Scientist: This site on a bacterial hydrolase mixes greasy side chains with charged groups and exposed backbone. How does a binder cover such a surface when every polar group it buries must give up water?

The target sequence is: MSRIKEKFWLDSGSAALVIIDAQEKLAPAMDTALYQQLLLNSELLIEGFQAMNLPIIATEQYPKGLGNTVPELKRGTDQACIEKVAFSCCGEENFVAALEKTGARQVVITGMETHVCVFQTVLDLLDRGYVVHLVRDAVASRFVSDYENAISTAARAGAVITTTEMALFQLVKVAGGDAFKTVSKLVRRRTP

The starting minibinder, 63 residues long, is: MESLAERAVRELEELAEEMLGGPRASALTFFLQIVQALLAKGMDEAEIERDVREVIRDARESR

A model of the two together, with the target as the first chain:
């Protein structure tokens, strides 16, 4: 008998953060509002995962052309930064190996573009048996319509569509501990 | 009249077409789409030209 939590939960013993192609030359092409929210929320996720000693893997698509990960998110490259030319991260063997080395069963996805590298990675990870949490407020596309369709289709494929706060508080679980205090401090940086 | 950035992008289009089926085809095609979007948004054309020229040079010099 499967439990609903097995399909939708994040566990600090089992989760990894993946930051897809958050690169200098790609960023200015994105929808402005989606990118601004991606930038803040990815920074919160990076700091939260680091504070909880959880794995973080970044990717960079063709950095010779598209540049490196943006300065605001550079801390997310400290553990692993994988260069790729494939759209899906799973098309790069070094990414597959890095993810397997973490031992994670749950993957929290951020980055861009939502409907290209992000979406194809979501499908590949689902096919590989991972629980995939797509953070809808930490992904961006050049066009909002492509972003919206990718979110909808990923949900139908079996991804958990989530938000930055949902993911962080699922990892914390209880109020009052050190992790809760850290996450509470982080989320106060989100402004109306 | 075609700007310097537009000429560079057209040259990149031709190179990407020549390299279809190669190991870098998807990356060049994606980069092309991004610089075309940046041009359409009126971003810094001198920077776009410079970046495109560097990618063209790198792609031609690869072994």
């Amino acid at each position: 008998m499967s439990r609903i939590k097995e399909k939708f939960w994040l566990d600090s013993g089992s989760a990894a953060l993946v930051i897809i192609d958050a690169q200098e030359k790609l960023a200015p092409a994105m929808d402005t509002a989606l990118y601004q929210q991606l930038l803040l929320n990815s920074e919160l996720l990076i700091e939260g995962f680091q504070a909880m000693n959880l794995p973080i893997i970044a990717t960079e698509q063709y950095p010779k052309g598209l540049g490196n990960t943006v300065p605001e998110l550079k801390r997310g490259t400290d553990q692993a930064c994988i260069e790729k030319v494939a759209f899906s991260c799973c098309g790069e063997e070094n990414f597959v190996a890095a993810l397997e080395k973490t031992g994670a069963r749950q993957v929290v996805i951020t980055g861009m573009e939502t409907h290209v590298c992000v979406f194809q990675t979501v499908l590949d990870l689902l096919d590989r048996g991972y629980v995939v949490h797509l953070v809808r407020d930490a992904v961006a596309s050049r066009f909002v319509s492509d972003y919206e369709n990718a979110i909808s289709t990923a949900a139908r494929a079996g991804a958990v569509i989530t938000t930055t706060e949902m993911a962080l508080f699922q990892l914390v679980k209880v109020a009052g501990g050190d992790a809760f205090k850290t996450v509470s401090k982080l989320v106060r940086r989100r402004t109306p | 009249m075609e700007s310097l950035a537009e000429r560079a992008v057209r040259e990149l289009e031709e190179l990407a077409e020549e390299m279809l089926g190669g190991p870098r085809a998807s990356a060049l095609t994606f980069f092309l789409q991004i610089v075309q979007a940046l041009l359409a948004k009126g971003m810094d054309e001198a920077e776009i030209e410079r970046d495109v020229r560097e990618v063209i040079r790198d792609a031609r010099e690869s072994r």

Colleague: It lays helix 2 across the target's Leu26, Tyr62, Leu66 and Phe87, while acidic residues on helix 3 meet the target's Lys25 and Lys64. All structures and binding outcomes here are computed, not measured.

Scientist: Does p.Phe31Leu favour predicted binding or disfavour it?

Colleague: It disfavours it. On helix 2, the binder's Phe31 rests against the target's Tyr62, Gly65 and Leu66. Leucine keeps the last two but loses Tyr62, and probably fills this space less well than the broad ring. The starting design stays.

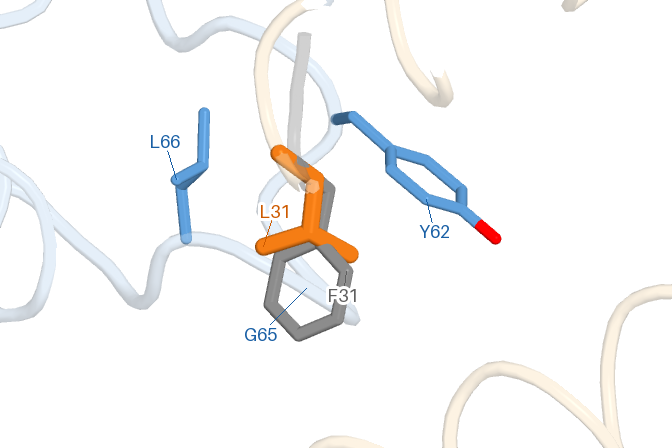
The p.Phe31Leu change, with the old side chain in gray, the new in orange, and target Tyr62, Gly65 and Leu66 in blue. The close-ups each come from a single predicted structure, whose polar contacts are dashed; the text counts only contacts that most of the models share.

Scientist: Say whether p.Leu38Met raises predicted binding.

Colleague: It doesn't; it lowers it. Leu38, on binder helix 2, sits against the target's Pro28 and Ala29, whereas methionine only grazes Lys25 and Ala29. Branched leucine seems to fit better than a flexible chain, and it is kept.

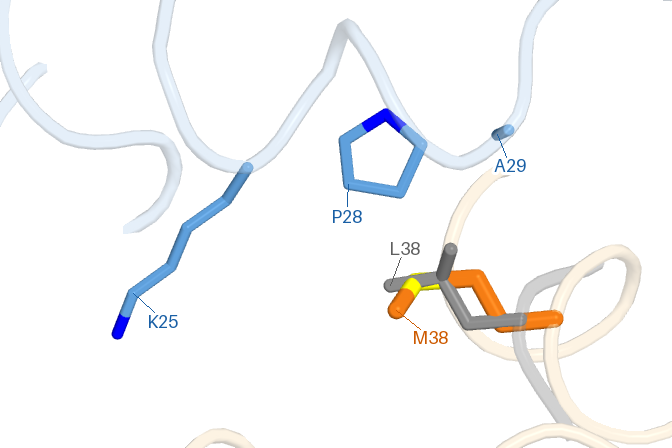
The p.Leu38Met change beside target Lys25, Pro28 and Ala29.

Scientist: How does p.Ala37Pro alter the way the binder recognises the target?

Colleague: Predicted recognition worsens greatly. The binder's Ala37 only brushes the target's Ala29 and Arg142, and with proline the binder cannot be placed reliably. Proline lacks the backbone NH that a helix uses for hydrogen bonding, so it may distort helix 2. Alanine stays.

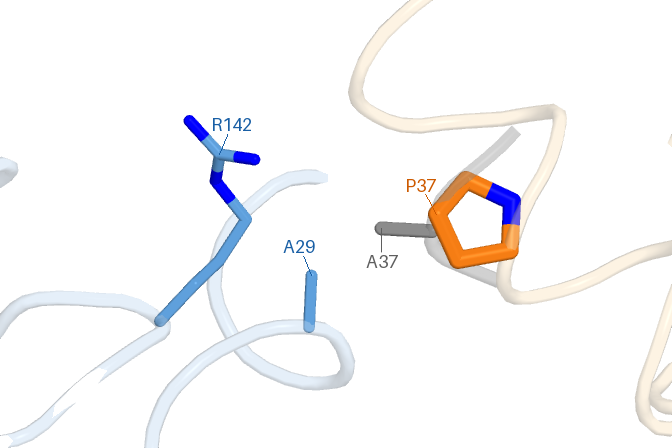
The p.Ala37Pro change beside target Ala29 and Arg142.

Scientist: Would the p.Ser26Tyr variant be expected to bind better or worse than the best design so far?

Colleague: Worse, by prediction. Ser26, on binder helix 2, hydrogen-bonds to the backbone of target Val85 and touches Phe87. Tyrosine keeps the Phe87 contact but loses the bond, presumably because its hydroxyl lies too far out. Serine remains.

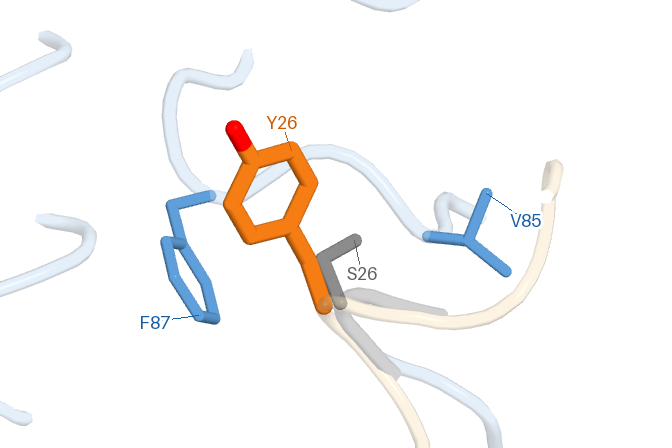
The p.Ser26Tyr change beside target Val85 and Phe87.

Scientist: Is the p.Arg24Leu variant worth pursuing for binding?

Colleague: Yes, it is predicted to bind better, and it becomes the best design so far. Arg24, on binder helix 2, skims the target's Tyr62; leucine skims both Tyr62 and Val85, while binder Phe31 loses its Tyr62 contact. A nonpolar side chain may suit these neighbours, though such light contacts explain little.

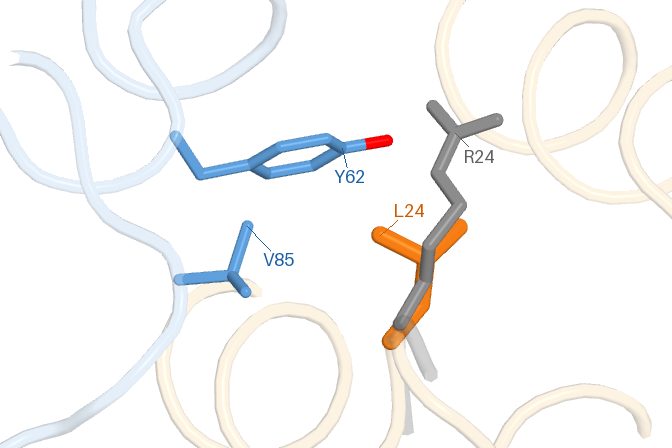
The p.Arg24Leu change beside target Tyr62 and Val85.

Scientist: How does the p.Asp58Ile variant compare in predicted affinity with the best design so far?

Colleague: It falls short. In the current design, Asp58 on helix 3 forms a salt bridge with target Lys64 and a hydrogen bond to Tyr62. Isoleucine still touches Lys64 but can make neither bond, which likely outweighs the contacts gained elsewhere. Aspartate stays.

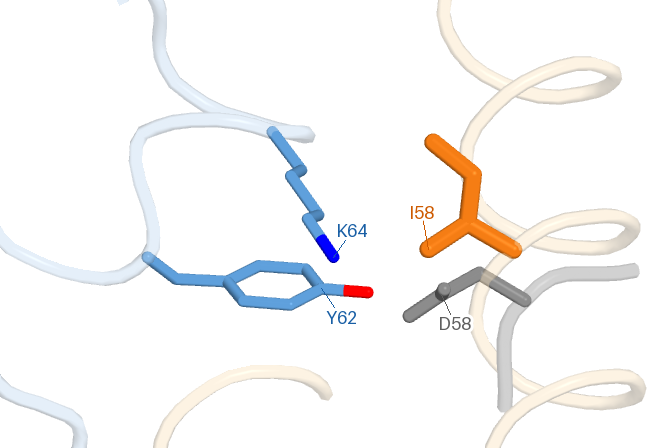
The p.Asp58Ile change beside target Tyr62 and Lys64.

Scientist: Does p.Phe31Glu favour modelled binding or disfavour it?

Colleague: It disfavours it. The binder's Phe31 covers the target's Gly65 and Leu66, but glutamate keeps only Gly65. A carboxylate is a poor partner for a leucine side chain. Together with p.Phe31Leu, this suggests a need for a large nonpolar face, and phenylalanine is retained.

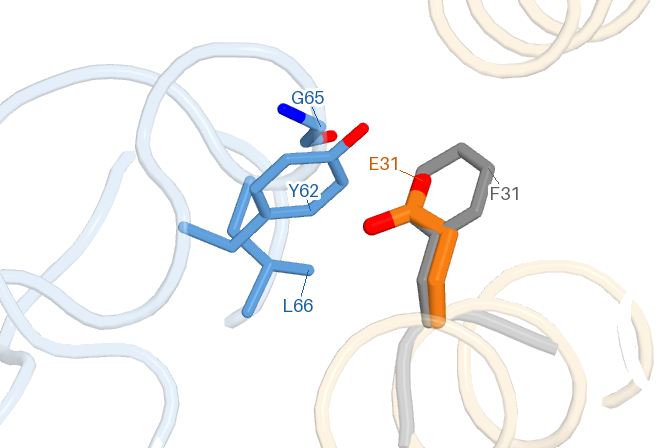
The p.Phe31Glu change beside target Tyr62, Gly65 and Leu66.

Scientist: Say whether p.Val55Trp raises computed binding.

Colleague: It doesn't; it lowers it sharply. Val55, on binder helix 3, leans on the target's Tyr62. The tryptophan variant has no trustworthy bound arrangement, so its contacts cannot be read. The bulky indole may simply not fit. Valine stays.

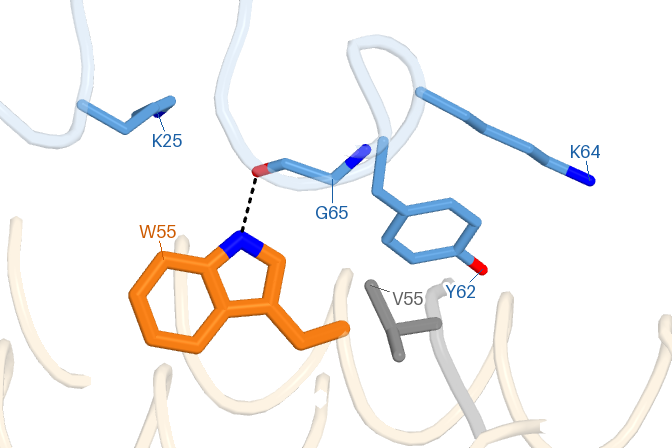
The p.Val55Trp change beside target Lys25, Tyr62, Lys64 and Gly65.

Scientist: How does p.Gln36Arg alter recognition of the target?

Colleague: Predicted recognition improves, and the change is carried forward with p.Arg24Leu. Neither glutamine nor arginine at this helix 2 position makes a lasting contact with the target. Elsewhere, binder Asp58 now also rests against target Tyr62. The effect may be indirect, but the contacts do not establish a cause.

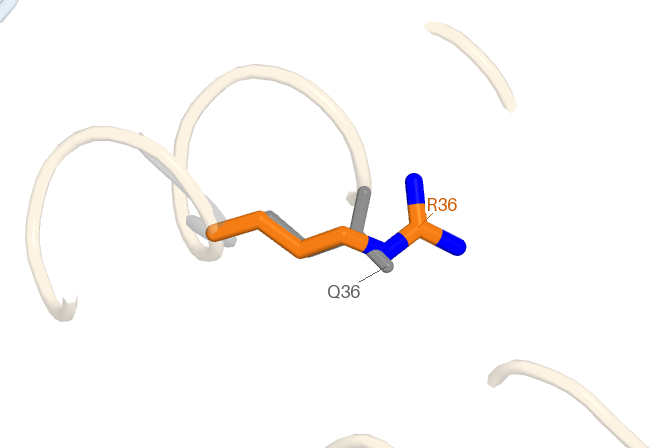
The p.Gln36Arg change, with no target residue near enough to draw.

Scientist: How does the p.Ile34Gln variant compare in expected affinity with the best design so far?

Colleague: It falls far short. Ile34, on binder helix 2, nestles among the target's Leu26, Ala29 and Leu66. Glutamine keeps both leucines, loses Ala29 and hydrogen-bonds to target Glu113, while binder Phe30 gains contacts with target Gln61 and Cys117. Burying an amide among leucines probably costs more than these gains repay. Isoleucine remains.

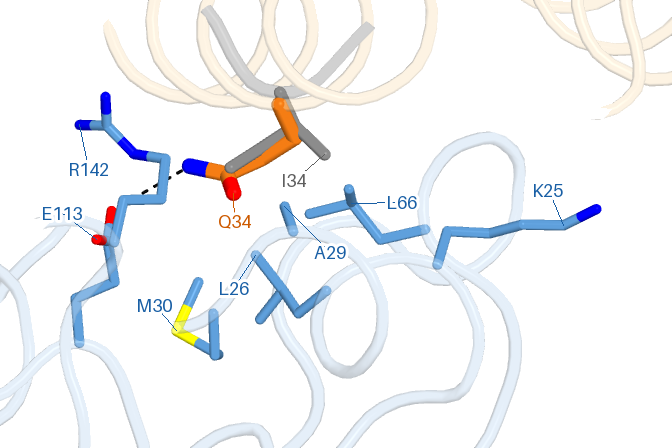
The p.Ile34Gln change among target residues including Leu26, Ala29, Leu66 and Glu113.

Scientist: Would the p.Lys41Glu variant be predicted to bind better or worse than the best design so far?

Colleague: Far worse. Lys41, on binder helix 2, hydrogen-bonds to the backbone of the target's Pro28 and Met30. Glutamate cannot donate to backbone carbonyls and finds no stable partner, which plausibly explains the drop. The bond from binder Ser26 to target Val85 also disappears. Lysine stays.

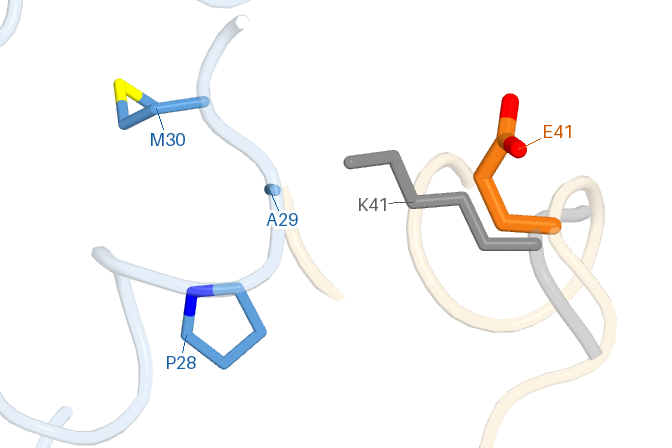
The p.Lys41Glu change beside target Pro28, Ala29 and Met30.

Scientist: Is the p.Phe30Tyr variant worth pursuing for binding?

Colleague: Yes, its predicted binding is better, and the change joins the best design so far. Phe30, on binder helix 2, touches the target's Leu26, Leu66, Phe87 and Glu113. Tyrosine keeps the nonpolar partners, adds Val116 and hydrogen-bonds to Glu113. Binder Ile34 also trades target Ala29 for Arg142. The hydroxyl seems to satisfy the carboxylate while the ring preserves the packing, whereas p.Ile34Gln reaches that same glutamate by giving up a nonpolar side chain.

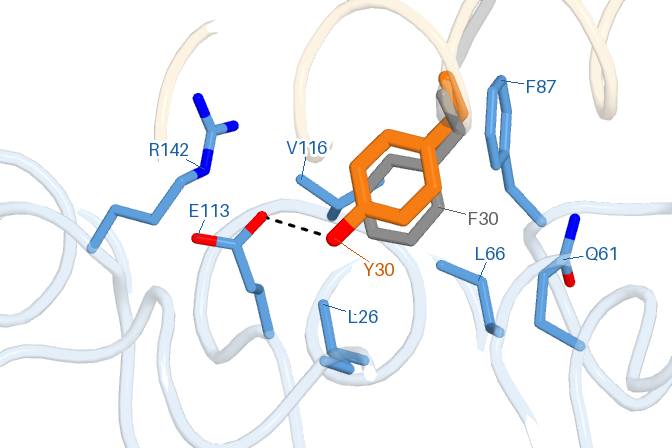
The p.Phe30Tyr change among target residues including Leu26, Leu66, Phe87, Glu113 and Val116.

Scientist: Does p.Lys41Trp favour predicted binding or disfavour it?

Colleague: It strongly disfavours it. Tryptophan lies against the target's Ala29, Arg142 and Phe143, but gives up lysine's bonds to the Pro28 and Met30 backbone. Both replacements here lose those bonds and fare much worse, suggesting that added surface cannot substitute for them. Lysine is kept.

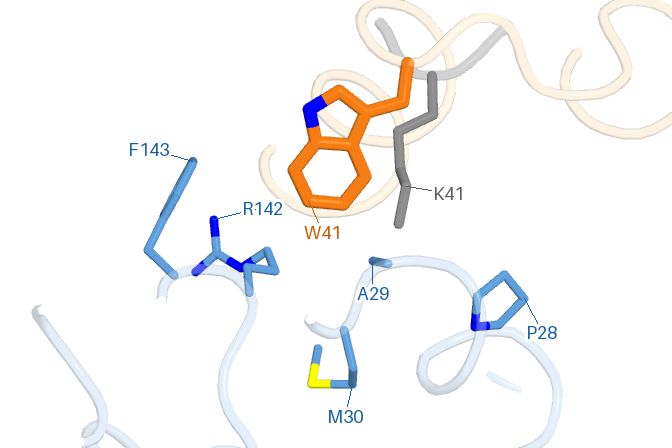
The p.Lys41Trp change beside target Pro28, Ala29, Met30, Arg142 and Phe143.

Scientist: Say whether p.Ala37His raises modelled binding.

Colleague: It doesn't; predicted binding is about flat. Where alanine makes only glancing contact, histidine presses against the target's Ala29, Arg142 and Phe143 and hydrogen-bonds to the Ala29 backbone. However, binder Lys41 loses its bond to target Met30, so gain and loss may cancel. This tolerance of bulk also points to the backbone as proline's problem. Alanine stays.

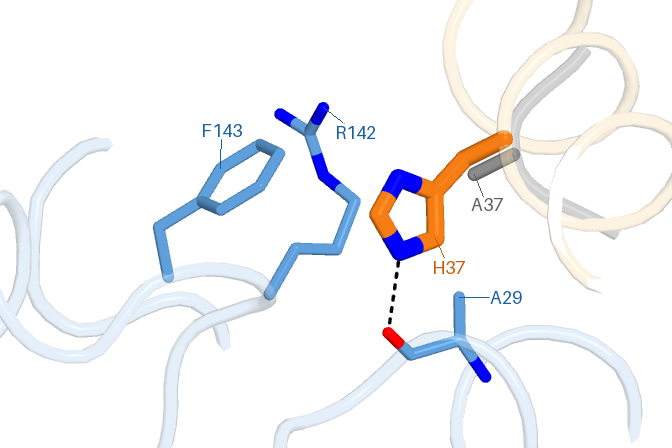
The p.Ala37His change beside target Ala29, Arg142 and Phe143.

Scientist: How does p.Leu4Pro alter recognition of the target?

Colleague: Predicted recognition is essentially unchanged, and leucine is retained. Position 4 is on binder helix 1, where neither residue consistently meets the target. Proline is probably easier to accommodate near the start of that helix than within the one that carries the interface.

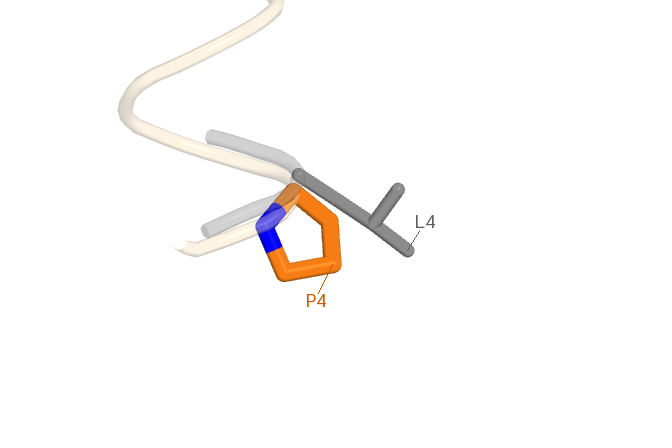
The p.Leu4Pro change, with no target residue near enough to draw.

Scientist: Which design is best overall?

Colleague: The one carrying p.Arg24Leu/p.Phe30Tyr/p.Gln36Arg. It is predicted to bind far better than the starting design, and its interface is modelled with confidence.

Its sequence is: MESLAERAVRELEELAEEMLGGPLASALTYFLQIVRALLAKGMDEAEIERDVREVIRDARESR

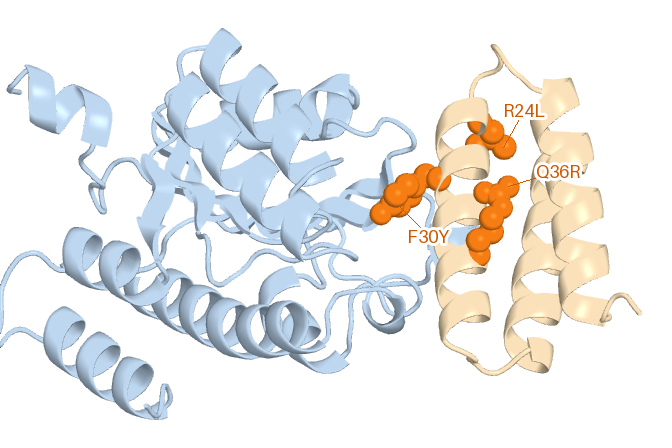
The final complex, with the target in pale blue, the binder in pale orange, and the side chains of p.Arg24Leu/p.Phe30Tyr/p.Gln36Arg as orange spheres.

Scientist: What does this target want from a binder?

Colleague: The predictions favour a largely nonpolar face on helix 2, with binder Phe31 over target Gly65 and Leu66, binder Ile34 against target Leu26 and Leu66, and binder Leu38 on target Pro28 and Ala29. At binder position 30 they favour tyrosine, which combines ring packing with a hydrogen bond to target Glu113. Leucine is preferred to arginine at 24, beside target Tyr62, and arginine to glutamine at 36, for unclear reasons.

Around that face, they favour precisely placed polar groups: a short hydroxyl side chain at binder position 26 for the target's Val85 backbone, lysine at 41 for its Pro28 and Met30 backbone, and aspartate at 58 for its Tyr62 and Lys64. They argue against polar replacements at binder positions 31 and 34, proline within helix 2, a bulky ring in place of binder Val55, and new contacts bought at the price of those hydrogen bonds.